# Residue Replacements in a Minibinder against a Helix-Turn-Helix DNA-Binding Domain

## The covered surface and the starting design

The surface that the binder covers is mostly helical and mixed in character: an oily patch of aromatic, aliphatic and methionine side chains, bordered by acidic, basic and uncharged polar residues. It belongs to a helix-turn-helix DNA-binding domain protein from an unclassified member of the Casjensviridae. The binder is an 87-residue helical minibinder. Structures and binding outcomes alike are computed here, not measured, and whether any of these designs binds in reality is unknown.

Target sequence: MEYWVRHRVQNHSIRAIARSEGVQPSTIMRRIRHVERARIDPTFSTAVDAMILSTRQQMNLKHEATA

Starting binder sequence: SKKKLSKSNKAMILAVEMYMDVFRKFEKKYPELKKVGDKAIKELENEDSKKKMMKIVQKAARDAVNVIMAIGDPDLIQAMKLLLKAA

In silico complex, binder last:
């Protein structure tokens, strides 16, 4: 999922990610495709979205406690 | 008896694995972070209820935040913040 975030959210090219990781571009592409294929499954997508939401909510509680 | 993992179990386990993959490079330095994912996967392997599986993955996310914030590594916190931008 890290490579997917770098490519789709931060707009880093596949080649740039591969150079920084010291791997072939095809390795990065396979990792990204694996995430995108998995997200077609509604159970997987619901679980990932719930985990990201729980992450955001927990961080907000920590920031409010320290603010 | 030995339990066959359902499609739902496999999908939930994969969700935890992909979530924890965001932090993979930090797990050697901080083994307590690896334990969050490993515990969640073990619990999912022993759960049949989709409702209970959802609670397990949500707790794993909350536990990961608590561990990451306790560690306080700025690069690890940044990785978590980048994950939040993906949603």
């Amino acid at each position: 999922m890290e490579y997917w975030v770098r490519h789709r959210v931060q707009n880093h090219s596949i080649r740039a990610i591969a150079r920084s990781e010291g791997v072939q571009p095809s390795t990065i592409m396979r990792r990204i495709r694996h995430v995108e294929r998995a997200r077609i499954d509604p159970t997987f997508s619901t679980a990932v979205d719930a985990m990201i939401l729980s992450t955001r909510q927990q961080m907000n509680l920590k920031h409010e406690a320290t603010a | 008896s030995k339990k066959k993992l359902s499609k739902s179990n496999k999908a939930m386990i994969l969700a935890v694995e992909m979530y924890m993959d965001v932090f993979r490079k930090f797990e050697k330095k901080y083994p307590e972070l690896k334990k969050v994912g490993d515990k969640a996967i073990k619990e999912l392997e022993n759960e049949d209820s989709k409702k209970k599986m959802m609670k397990i993955v949500q707790k794993a996310a909350r536990d990961a935040v608590n561990v990451i914030m306790a560690i306080g590594d700025p690069d690890l916190i940044q990785a978590m913040k980048l994950l939040l931008k993906a949603a």

On the target, the oily patch includes Phe44, Ala47, Met51, Ile52 and Met59, with Met1 and Trp4 near one another in sequence at the start of the chain. Glu2, Glu21 and Arg31 supply charge, while Gln10, Thr43, Thr55 and Gln58 supply uncharged polar groups.

Three of the binder's helices meet this surface. In helix 1, Ala11, Leu14, Ala15 and Met18 lie against target Phe44, Tyr19 reaches Met51 and Thr55, and Asp21 forms a salt bridge with Arg31. In helix 3, Met54, Val57, Ala61 and Val65 cover the stretch from Thr46 to Met59. In helix 4, Leu82, Leu83, Leu84 and Ala86 face Gln10, Ile52, Arg56 and Trp4 among others. Each variant below is built on the current lead, the best design so far, and its replacements are carried forward only if predicted binding improves.

## A60L, L82Y and L83T

This variant replaces Ala60 in helix 3 and the neighbors Leu82 and Leu83 in helix 4. Predicted binding is weaker, and the starting design remains the current lead. Leu60 grazes target Met51 just as Ala60 does. Tyr82 makes only marginal contact with Val9 and Gln10, where Leu82 rests firmly on Gln10, and Thr83 loses the contact that Leu83 makes with Ile52. Exchanging an oily side chain for a smaller, more polar one beside Ile52 is a plausible cost, though the three replacements are not separated.

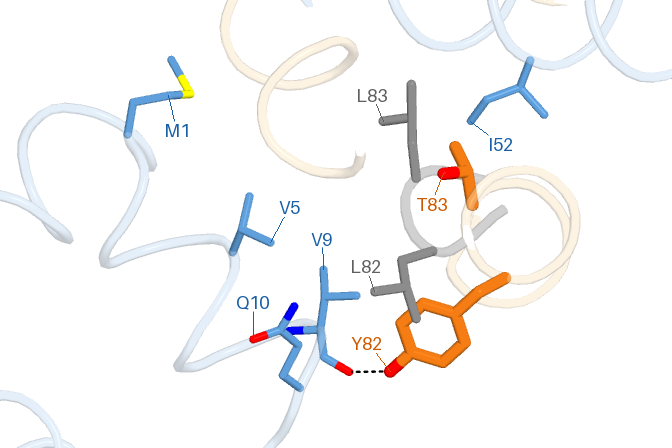
Close-up of L82Y and L83T, with the old side chains in gray, the new ones in orange and the target's Met1, Val5, Val9, Gln10 and Ile52 in blue. Throughout, dashed lines are the polar contacts of just the one model drawn; the discussion ignores those that don't recur across predictions.

## S8E and A87V

Here Ser8, at the edge of helix 1, becomes Glu, and Ala87, at the chain's end, becomes Val. Predicted binding is unchanged, so neither replacement is carried forward. Glu8 stays at the margin of target Thr43, as Ser8 does, and Val87 still rests on Ile52. The preserved contacts agree with the flat outcome: a modest increase in oily bulk at position 87 appears to be tolerated without a clear return.

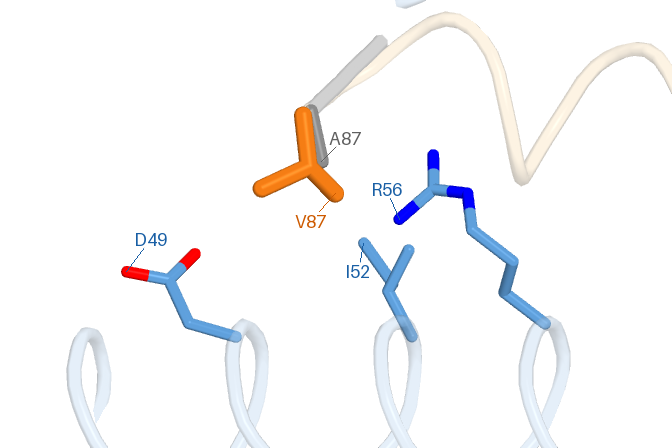
Close-up of A87V, with the target's Asp49, Ile52 and Arg56 drawn.

## M18A

The single replacement in this variant shortens Met18, in the middle of helix 1. It is predicted to bind about as well as the current lead, which stays in place. Met18 spreads over target Met1, His34, Val35, Ala38 and Phe44, whereas Ala18 keeps only Met1 and Phe44. Because nothing else changes, the result suggests that much of the long side chain's reach contributes little to predicted affinity.

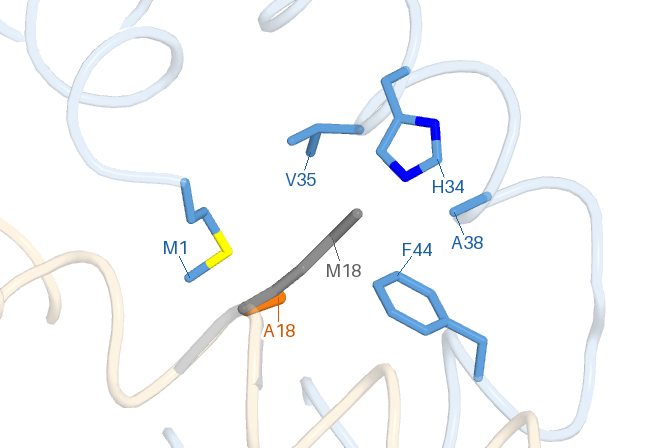
Close-up of M18A, with the target's Met1, His34, Val35, Ala38 and Phe44 drawn.

## N66Q, L82I and A86V

One replacement in helix 3 joins two in helix 4. Predicted binding shows no real change, and the current lead is kept. Gln66 loses the hydrogen bond that Asn66 makes to target Gln58 and merely skims that residue. Ile82 keeps Leu82's contact with Gln10. Val86 still touches Trp4 and adds Ile52, but neighboring Ala87 gives up its own contact with Ile52. These small gains and losses may offset one another.

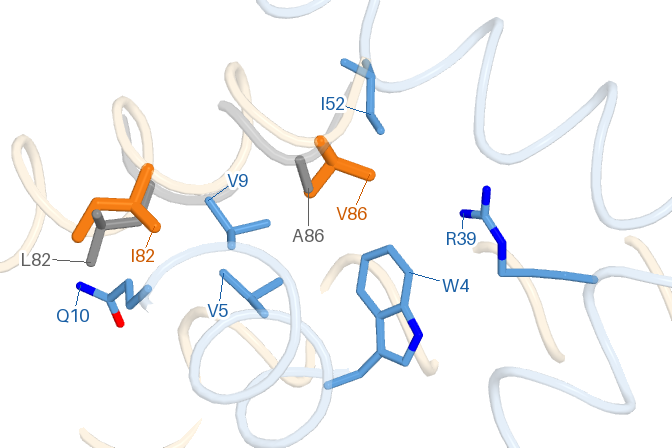
Close-up of L82I and A86V, with the target's Trp4, Val5, Val9, Gln10, Arg39 and Ile52 drawn.

## A15D and L84W

Ala15 of helix 1 becomes acidic, and Leu84 of helix 4 becomes a large aromatic. The variant is predicted to bind far worse, and the current lead stands. Ala15 sits against target Phe44 and Ala47; Leu84 covers Thr55, Arg56 and Met59, and its backbone hydrogen-bonds to Arg56. With both replacements present, the model no longer places the binder reliably, so no new contacts can be read. A negative charge beside Phe44 and Ala47 is a likely burden, but Trp84 may share the blame.

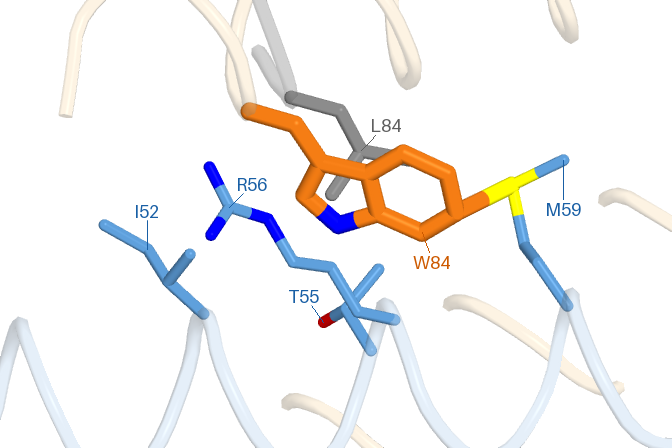
Close-up of L84W, with the target's Ile52, Thr55, Arg56 and Met59 drawn.

## A11L

Ala11, near the start of helix 1, is enlarged to Leu. Predicted binding is unchanged, and Ala11 is retained. Both side chains touch target Thr43 and Phe44, and Leu11 also reaches Ala38 and Asp41. Elsewhere, Leu14 gains Met1, while Ala15 loses Ala47 and Met18 loses His34 and Val35. The added bulk seems to buy contact at one point and give it up at others.

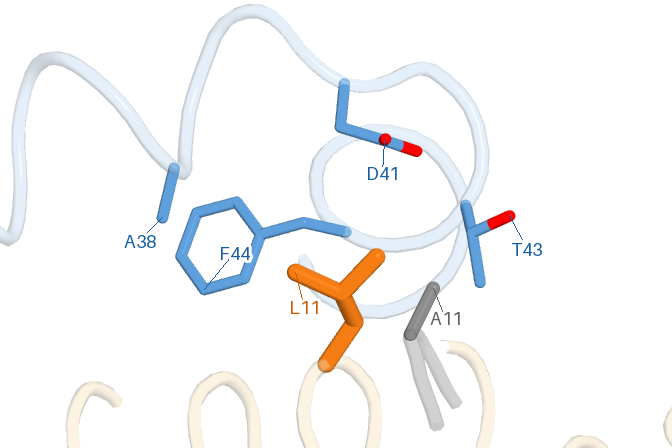
Close-up of A11L, with the target's Ala38, Asp41, Thr43 and Phe44 drawn.

## S8V, V16Y and D21I

All three replacements fall in helix 1. Together they leave predicted binding weaker, and none is adopted. Val8 remains peripheral to target Thr43, and Tyr16 still contacts Met51 as Val16 does. The clearest change is at position 21: Asp21 hydrogen-bonds to the backbone of Met1 and forms a salt bridge with Arg31, whereas Ile21 rests on Met1, Glu2 and Val5. An uncharged side chain cannot pair with Arg31, which probably counts against the variant, although D21I is not tested alone.

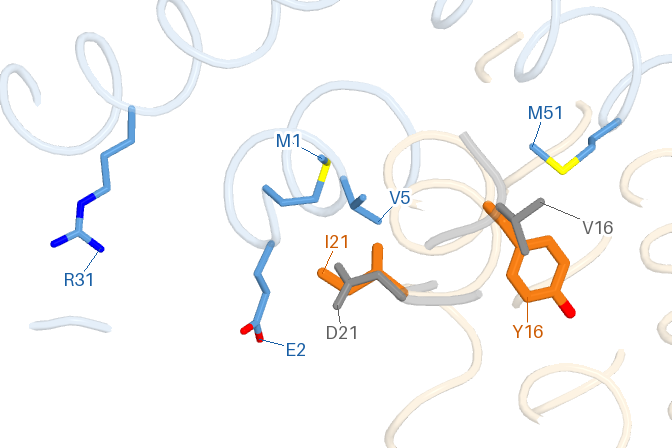
Close-up of V16Y and D21I, with the target's Met1, Glu2, Val5, Arg31 and Met51 drawn.

## L84T and A87E

Two positions near the end of the binder change, both toward polar side chains. Predicted binding is about the same, and the current lead is not replaced. Thr84 keeps every contact of Leu84, with target Thr55, Arg56 and Met59, as well as the backbone hydrogen bond to Arg56. Glu87 loses the contact that Ala87 makes with Ile52. Ala61 gains Ser54, which may compensate in part; in this pairing, neither polar side chain carries a visible penalty.

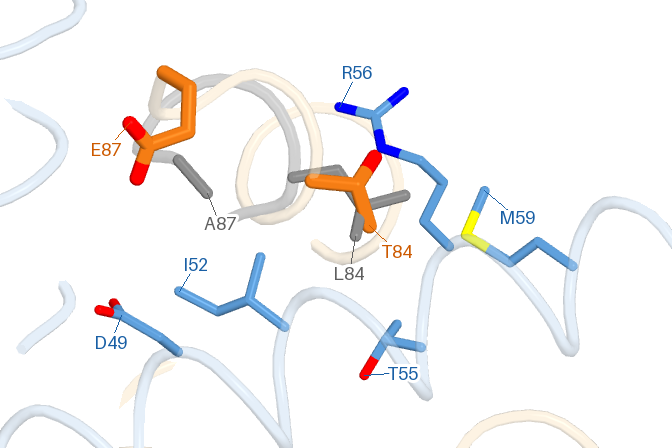
Close-up of L84T and A87E, with the target's Asp49, Ile52, Thr55, Arg56 and Met59 drawn.

## V65T

Val65, in helix 3, is exchanged for the similarly sized but more polar Thr. Predicted binding is improved, and T65 enters the current lead. Val65 rests on target Thr55, Gln58 and Met59; Thr65 keeps Gln58 and Met59 but not the contact with Thr55. Nearby, Asn66 settles against Gln58, and Lys85 gains Val9. As the only replacement, V65T earns the credit, and a polar hydroxyl plausibly suits a site bordered by Thr55 and Gln58.

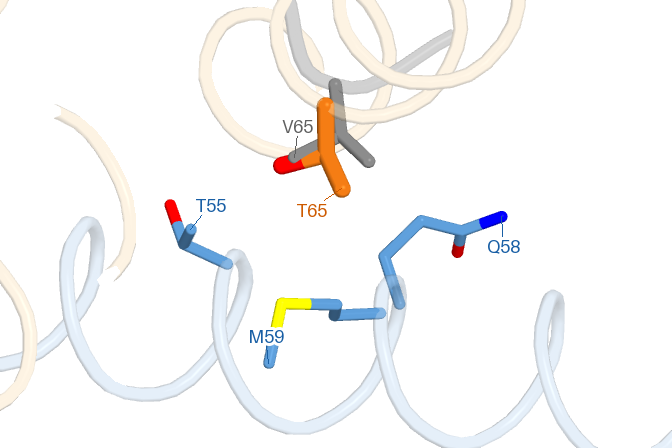
Close-up of V65T, with the target's Thr55, Gln58 and Met59 drawn.

## M18A and K85Q

M18A returns, now beside Thr65 and together with K85Q in helix 4. The pair is predicted to bind better, and both replacements join V65T in the current lead. Ala18 keeps only target Phe44 from Met18's wider set of contacts. Gln85 exchanges Lys85's contact with Val9 for a hydrogen bond to Gln10, a sensible match of uncharged polar groups. Thr65 now hydrogen-bonds to Thr55 as well. M18A alone made no difference in the starting design, which hints at a role for Gln85, but the background differs and the credit remains shared.

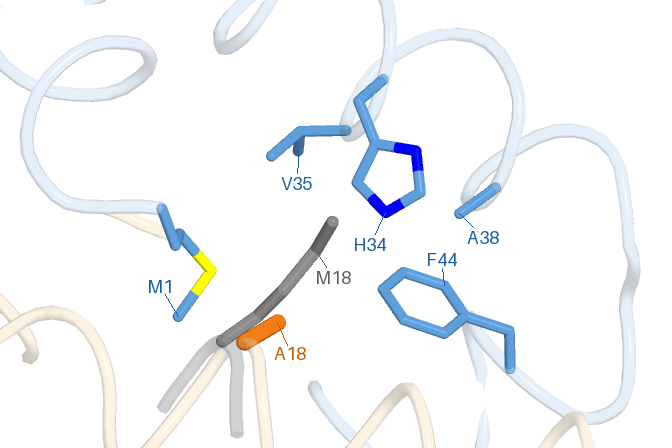
Close-up of M18A, with the target's Met1, His34, Val35, Ala38 and Phe44 drawn.

## S8T, Y19Q and V22L

Three helix 1 positions change at once. Predicted binding is much weaker, and the current lead is unaltered. The direct contacts scarcely move: Gln19 retains Tyr19's contact with target Met51 and its hydrogen bond to Thr55, Leu22 stays on Met1 and Glu2 like Val22, and Thr8 remains marginal at Thr43. Arg24, however, loses its salt bridge with Glu2. Loss of the aromatic ring at position 19 may also matter, but the contacts do not fully explain so large a drop.

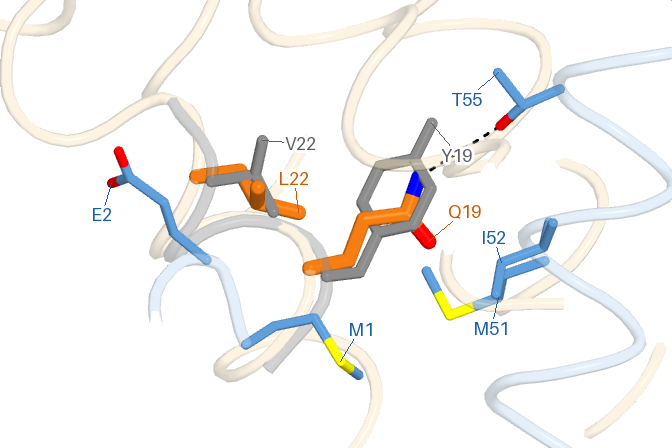
Close-up of Y19Q and V22L, with the target's Met1, Glu2, Met51, Ile52 and Thr55 drawn.

## A86L

Ala86, close to the end of helix 4, is enlarged to Leu. On its own, this replacement makes predicted binding far weaker, so Ala86 stays. In the current lead Ala86 touches target Met1; Leu86 touches Met1, Trp4, Val5 and Ile52. Yet Arg24 loses its salt bridge with Glu2 and its contact with Tyr3, and Ala15 loses Val48. The larger side chain probably disturbs its surroundings, so that new oily contact does not repay what is lost.

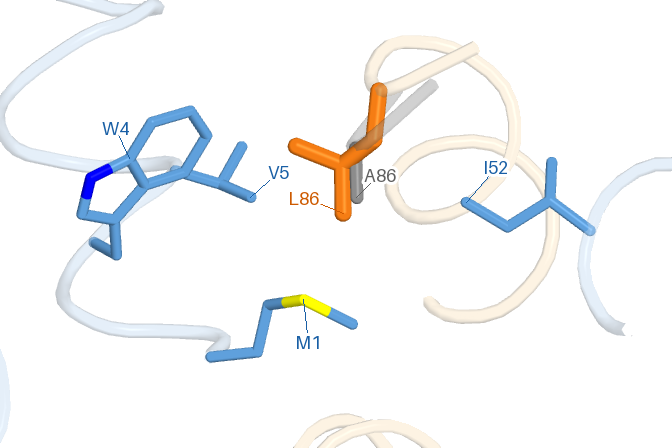
Close-up of A86L, with the target's Met1, Trp4, Val5 and Ile52 drawn.

## S8K, A18I and D21S

This variant again alters helix 1 at three places. It is predicted to bind far worse, and nothing is carried forward. Lys8 stays peripheral to target Thr43. Ile18 extends from Phe44 to Met1, Trp4 and Val35. Ser21 keeps a hydrogen bond to the backbone of Glu2 but loses the one to the backbone of Met1, along with Asp21's salt bridge to Arg31. Removing that negative charge is a likely contributor, though Ile18 and Lys8 cannot be excluded.

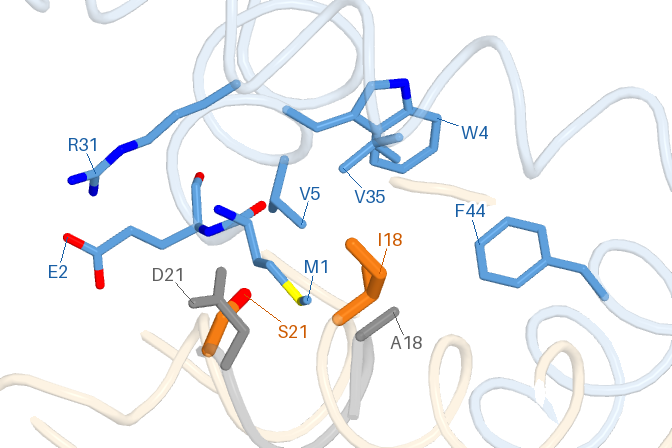
Close-up of A18I and D21S, with the target's Met1, Glu2, Trp4, Val5, Arg31, Val35 and Phe44 drawn.

## A15M and K25R

Ala15 gains a long, flexible side chain, while Lys25 exchanges one positive charge for another. Predicted binding is sharply reduced, and the current lead holds. Met15 keeps target Phe44, Ala47 and Val48 and adds Met1 and Met51. Arg25 pairs with Glu2 instead of Lys25's partner, Glu21, while Arg24 loses its own salt bridge with Glu2. Crowding by Met15 and this reshuffling of charges are both possible causes, and the variant does not separate them.

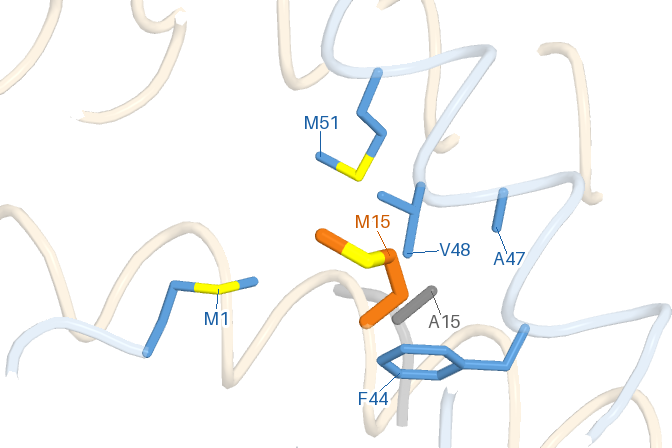
Close-up of A15M, with the target's Met1, Phe44, Ala47, Val48 and Met51 drawn.

## V22H and A86M

One replacement lies in helix 1, the other in helix 4. Predicted binding is again much weaker, leaving the current lead as it was. His22 only skims target Met1 and Glu2, on which Val22 rests firmly. Met86 touches Met1, Trp4, Val5 and Ile52, the same residues that Leu86 reaches, and Arg24 again loses Tyr3. Excess size at position 86 is a reasonable suspect given A86L, but V22H may add to the loss.

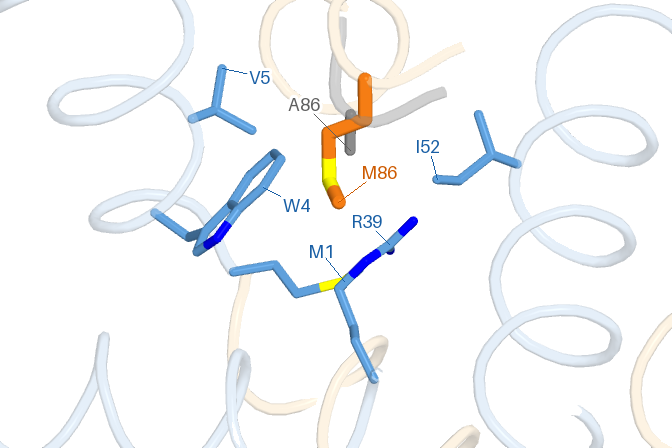
Close-up of A86M, with the target's Met1, Trp4, Val5, Arg39 and Ile52 drawn.

## A11W and L83W

Two large aromatic side chains enter, one in helix 1 and one in helix 4. The variant is predicted to bind far worse, and both are left behind. Trp11 covers target Ala38, Asp41, Thr43 and Phe44 and hydrogen-bonds to Asp41; Trp83 keeps Ile52 and adds Met1 and Val48. Meanwhile Arg24 loses its salt bridge with Glu2 and its hydrogen bond to Tyr3. The bulk may displace better-placed neighbors, but which Trp is responsible remains open.

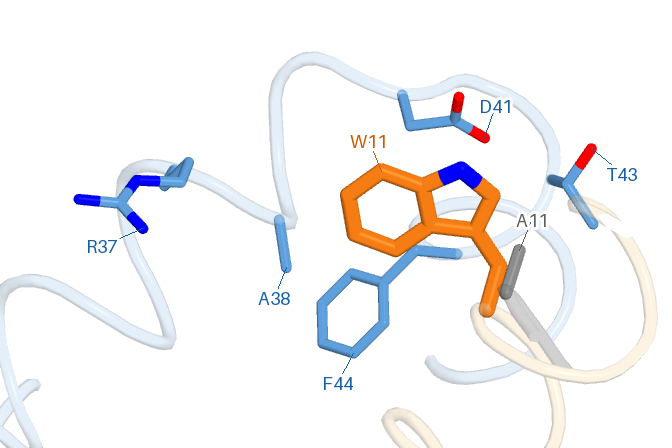
Close-up of A11W, with the target's Arg37, Ala38, Asp41, Thr43 and Phe44 drawn.

## A15I and R24M

Ala15 becomes a branched aliphatic, and Arg24 loses its charge. Predicted binding falls steeply, and the current lead remains. Ala15 rests on target Phe44, Ala47 and Val48. Arg24 forms salt bridges with Glu2 and Glu21 and a hydrogen bond to Tyr3. The variant's binding position cannot be modelled with confidence, so its new contacts are unknown. Met24 cannot form those salt bridges, a probable cost that Ile15 may compound.

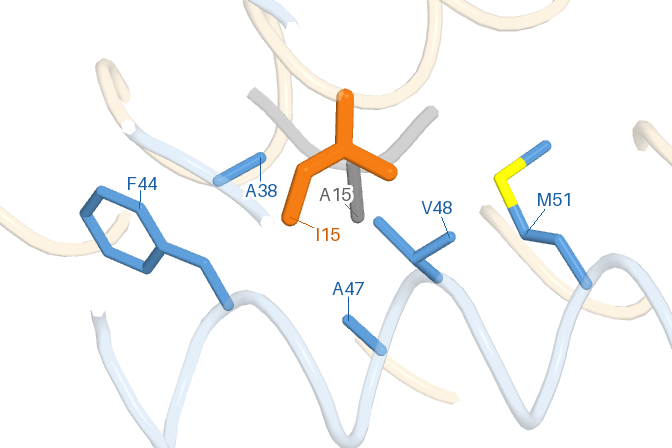
Close-up of A15I, with the target's Ala38, Phe44, Ala47, Val48 and Met51 drawn.

## L44V, Q78E and A87L

Two of these replacements, in helices 2 and 4, lie away from the target; the third is at the chain's end. Predicted binding is stronger, and all three enter the current lead. Neither position 44 nor position 78 has a steady target contact before or after. Leu87 retains target Ile52 and adds Asp49, while Tyr19 also reaches Ile52 and Leu83 reaches Met1. Larger oily bulk beside Ile52 offers a plausible reason, but effects of L44V and Q78E within the binder cannot be ruled out.

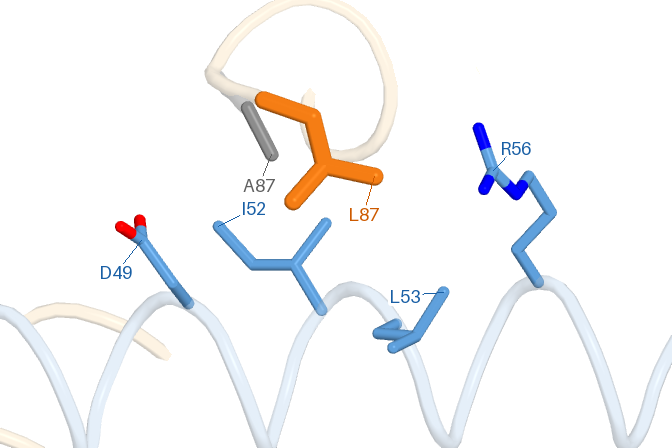
Close-up of A87L, with the target's Asp49, Ile52, Leu53 and Arg56 drawn.

## A15V, M54Y and Q85R

This variant changes one position in each of the three contacting helices. Predicted binding is far weaker, and the current lead is retained. Val15 keeps target Phe44, Ala47 and Val48 and adds Met51, and Tyr54 holds Met54's contacts with Thr46 and Ala47. Arg85 loses Gln85's hydrogen bond to Gln10 and only skims Val9, while Ala11 loses Thr43 and Phe44. The lost polar pairing may contribute, but the share of each replacement is unresolved.

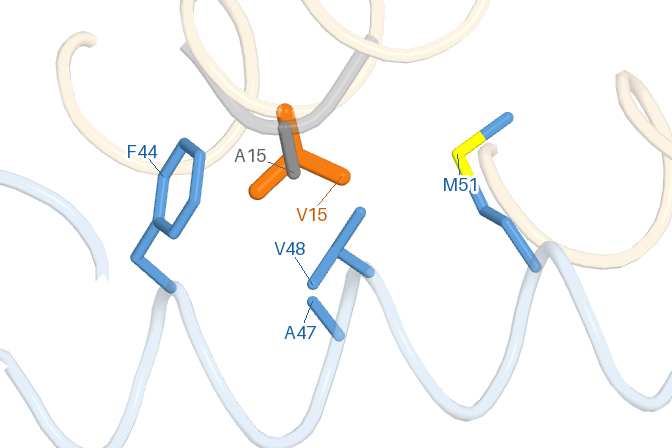
Close-up of A15V, with the target's Phe44, Ala47, Val48 and Met51 drawn.

## The final design

The best design overall is the lead established with L44V, Q78E and A87L, which also carries V65T, M18A and K85Q. Its predicted binding is much stronger than that of the starting design.

Final binder sequence: SKKKLSKSNKAMILAVEAYMDVFRKFEKKYPELKKVGDKAIKEVENEDSKKKMMKIVQKAARDATNVIMAIGDPDLIEAMKLLLQAL

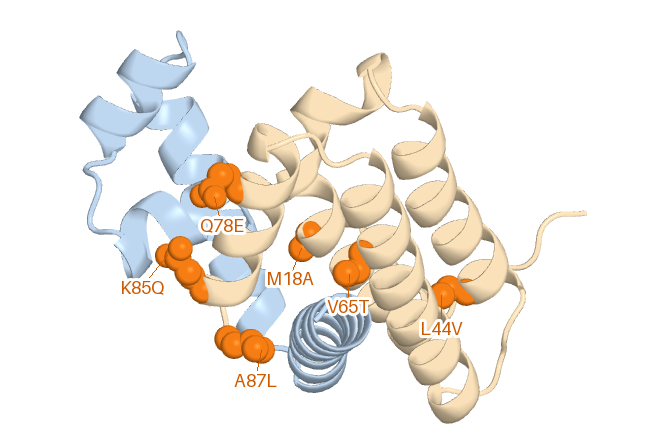
The whole final complex, with the target in pale blue, the binder in pale orange and the side chains that differ from the start as orange spheres.

## What this target wants from a binder

The predictions favor a closely fitted helix 1. Small Ala side chains at positions 11 and 15 suit the target's Phe44 region: Leu11 is tolerated, but Trp11 appears only in a much weaker pair, and Asp, Met, Ile and Val at position 15 all occur in much weaker combinations. Ala18 is sufficient beside Phe44. Tyr19 and Val22 are best kept, although their replacements were never tested alone.

Charge matters at the edge. Asp21 is favored opposite Arg31, and Arg24 opposite Glu2 and Glu21; variants that remove either charge are predicted to bind worse, always with other replacements present.

In helix 3, Thr65 has the clearest support, near Thr55 and Gln58. In helix 4, Gln85 suits Gln10, and Leu83 suits Ile52. Ala86 should stay small: Leu86 alone is strongly unfavorable, while Val86 was tolerated in an earlier combination. At position 87, Leu is the favored choice over Ile52, with the reservation that it arrived with two other replacements.

The broadest caution concerns size. A larger side chain can touch more of this target and still be predicted to bind far worse, as A86L shows, so new contact is worth little if it disturbs the pairings and close fit already in place.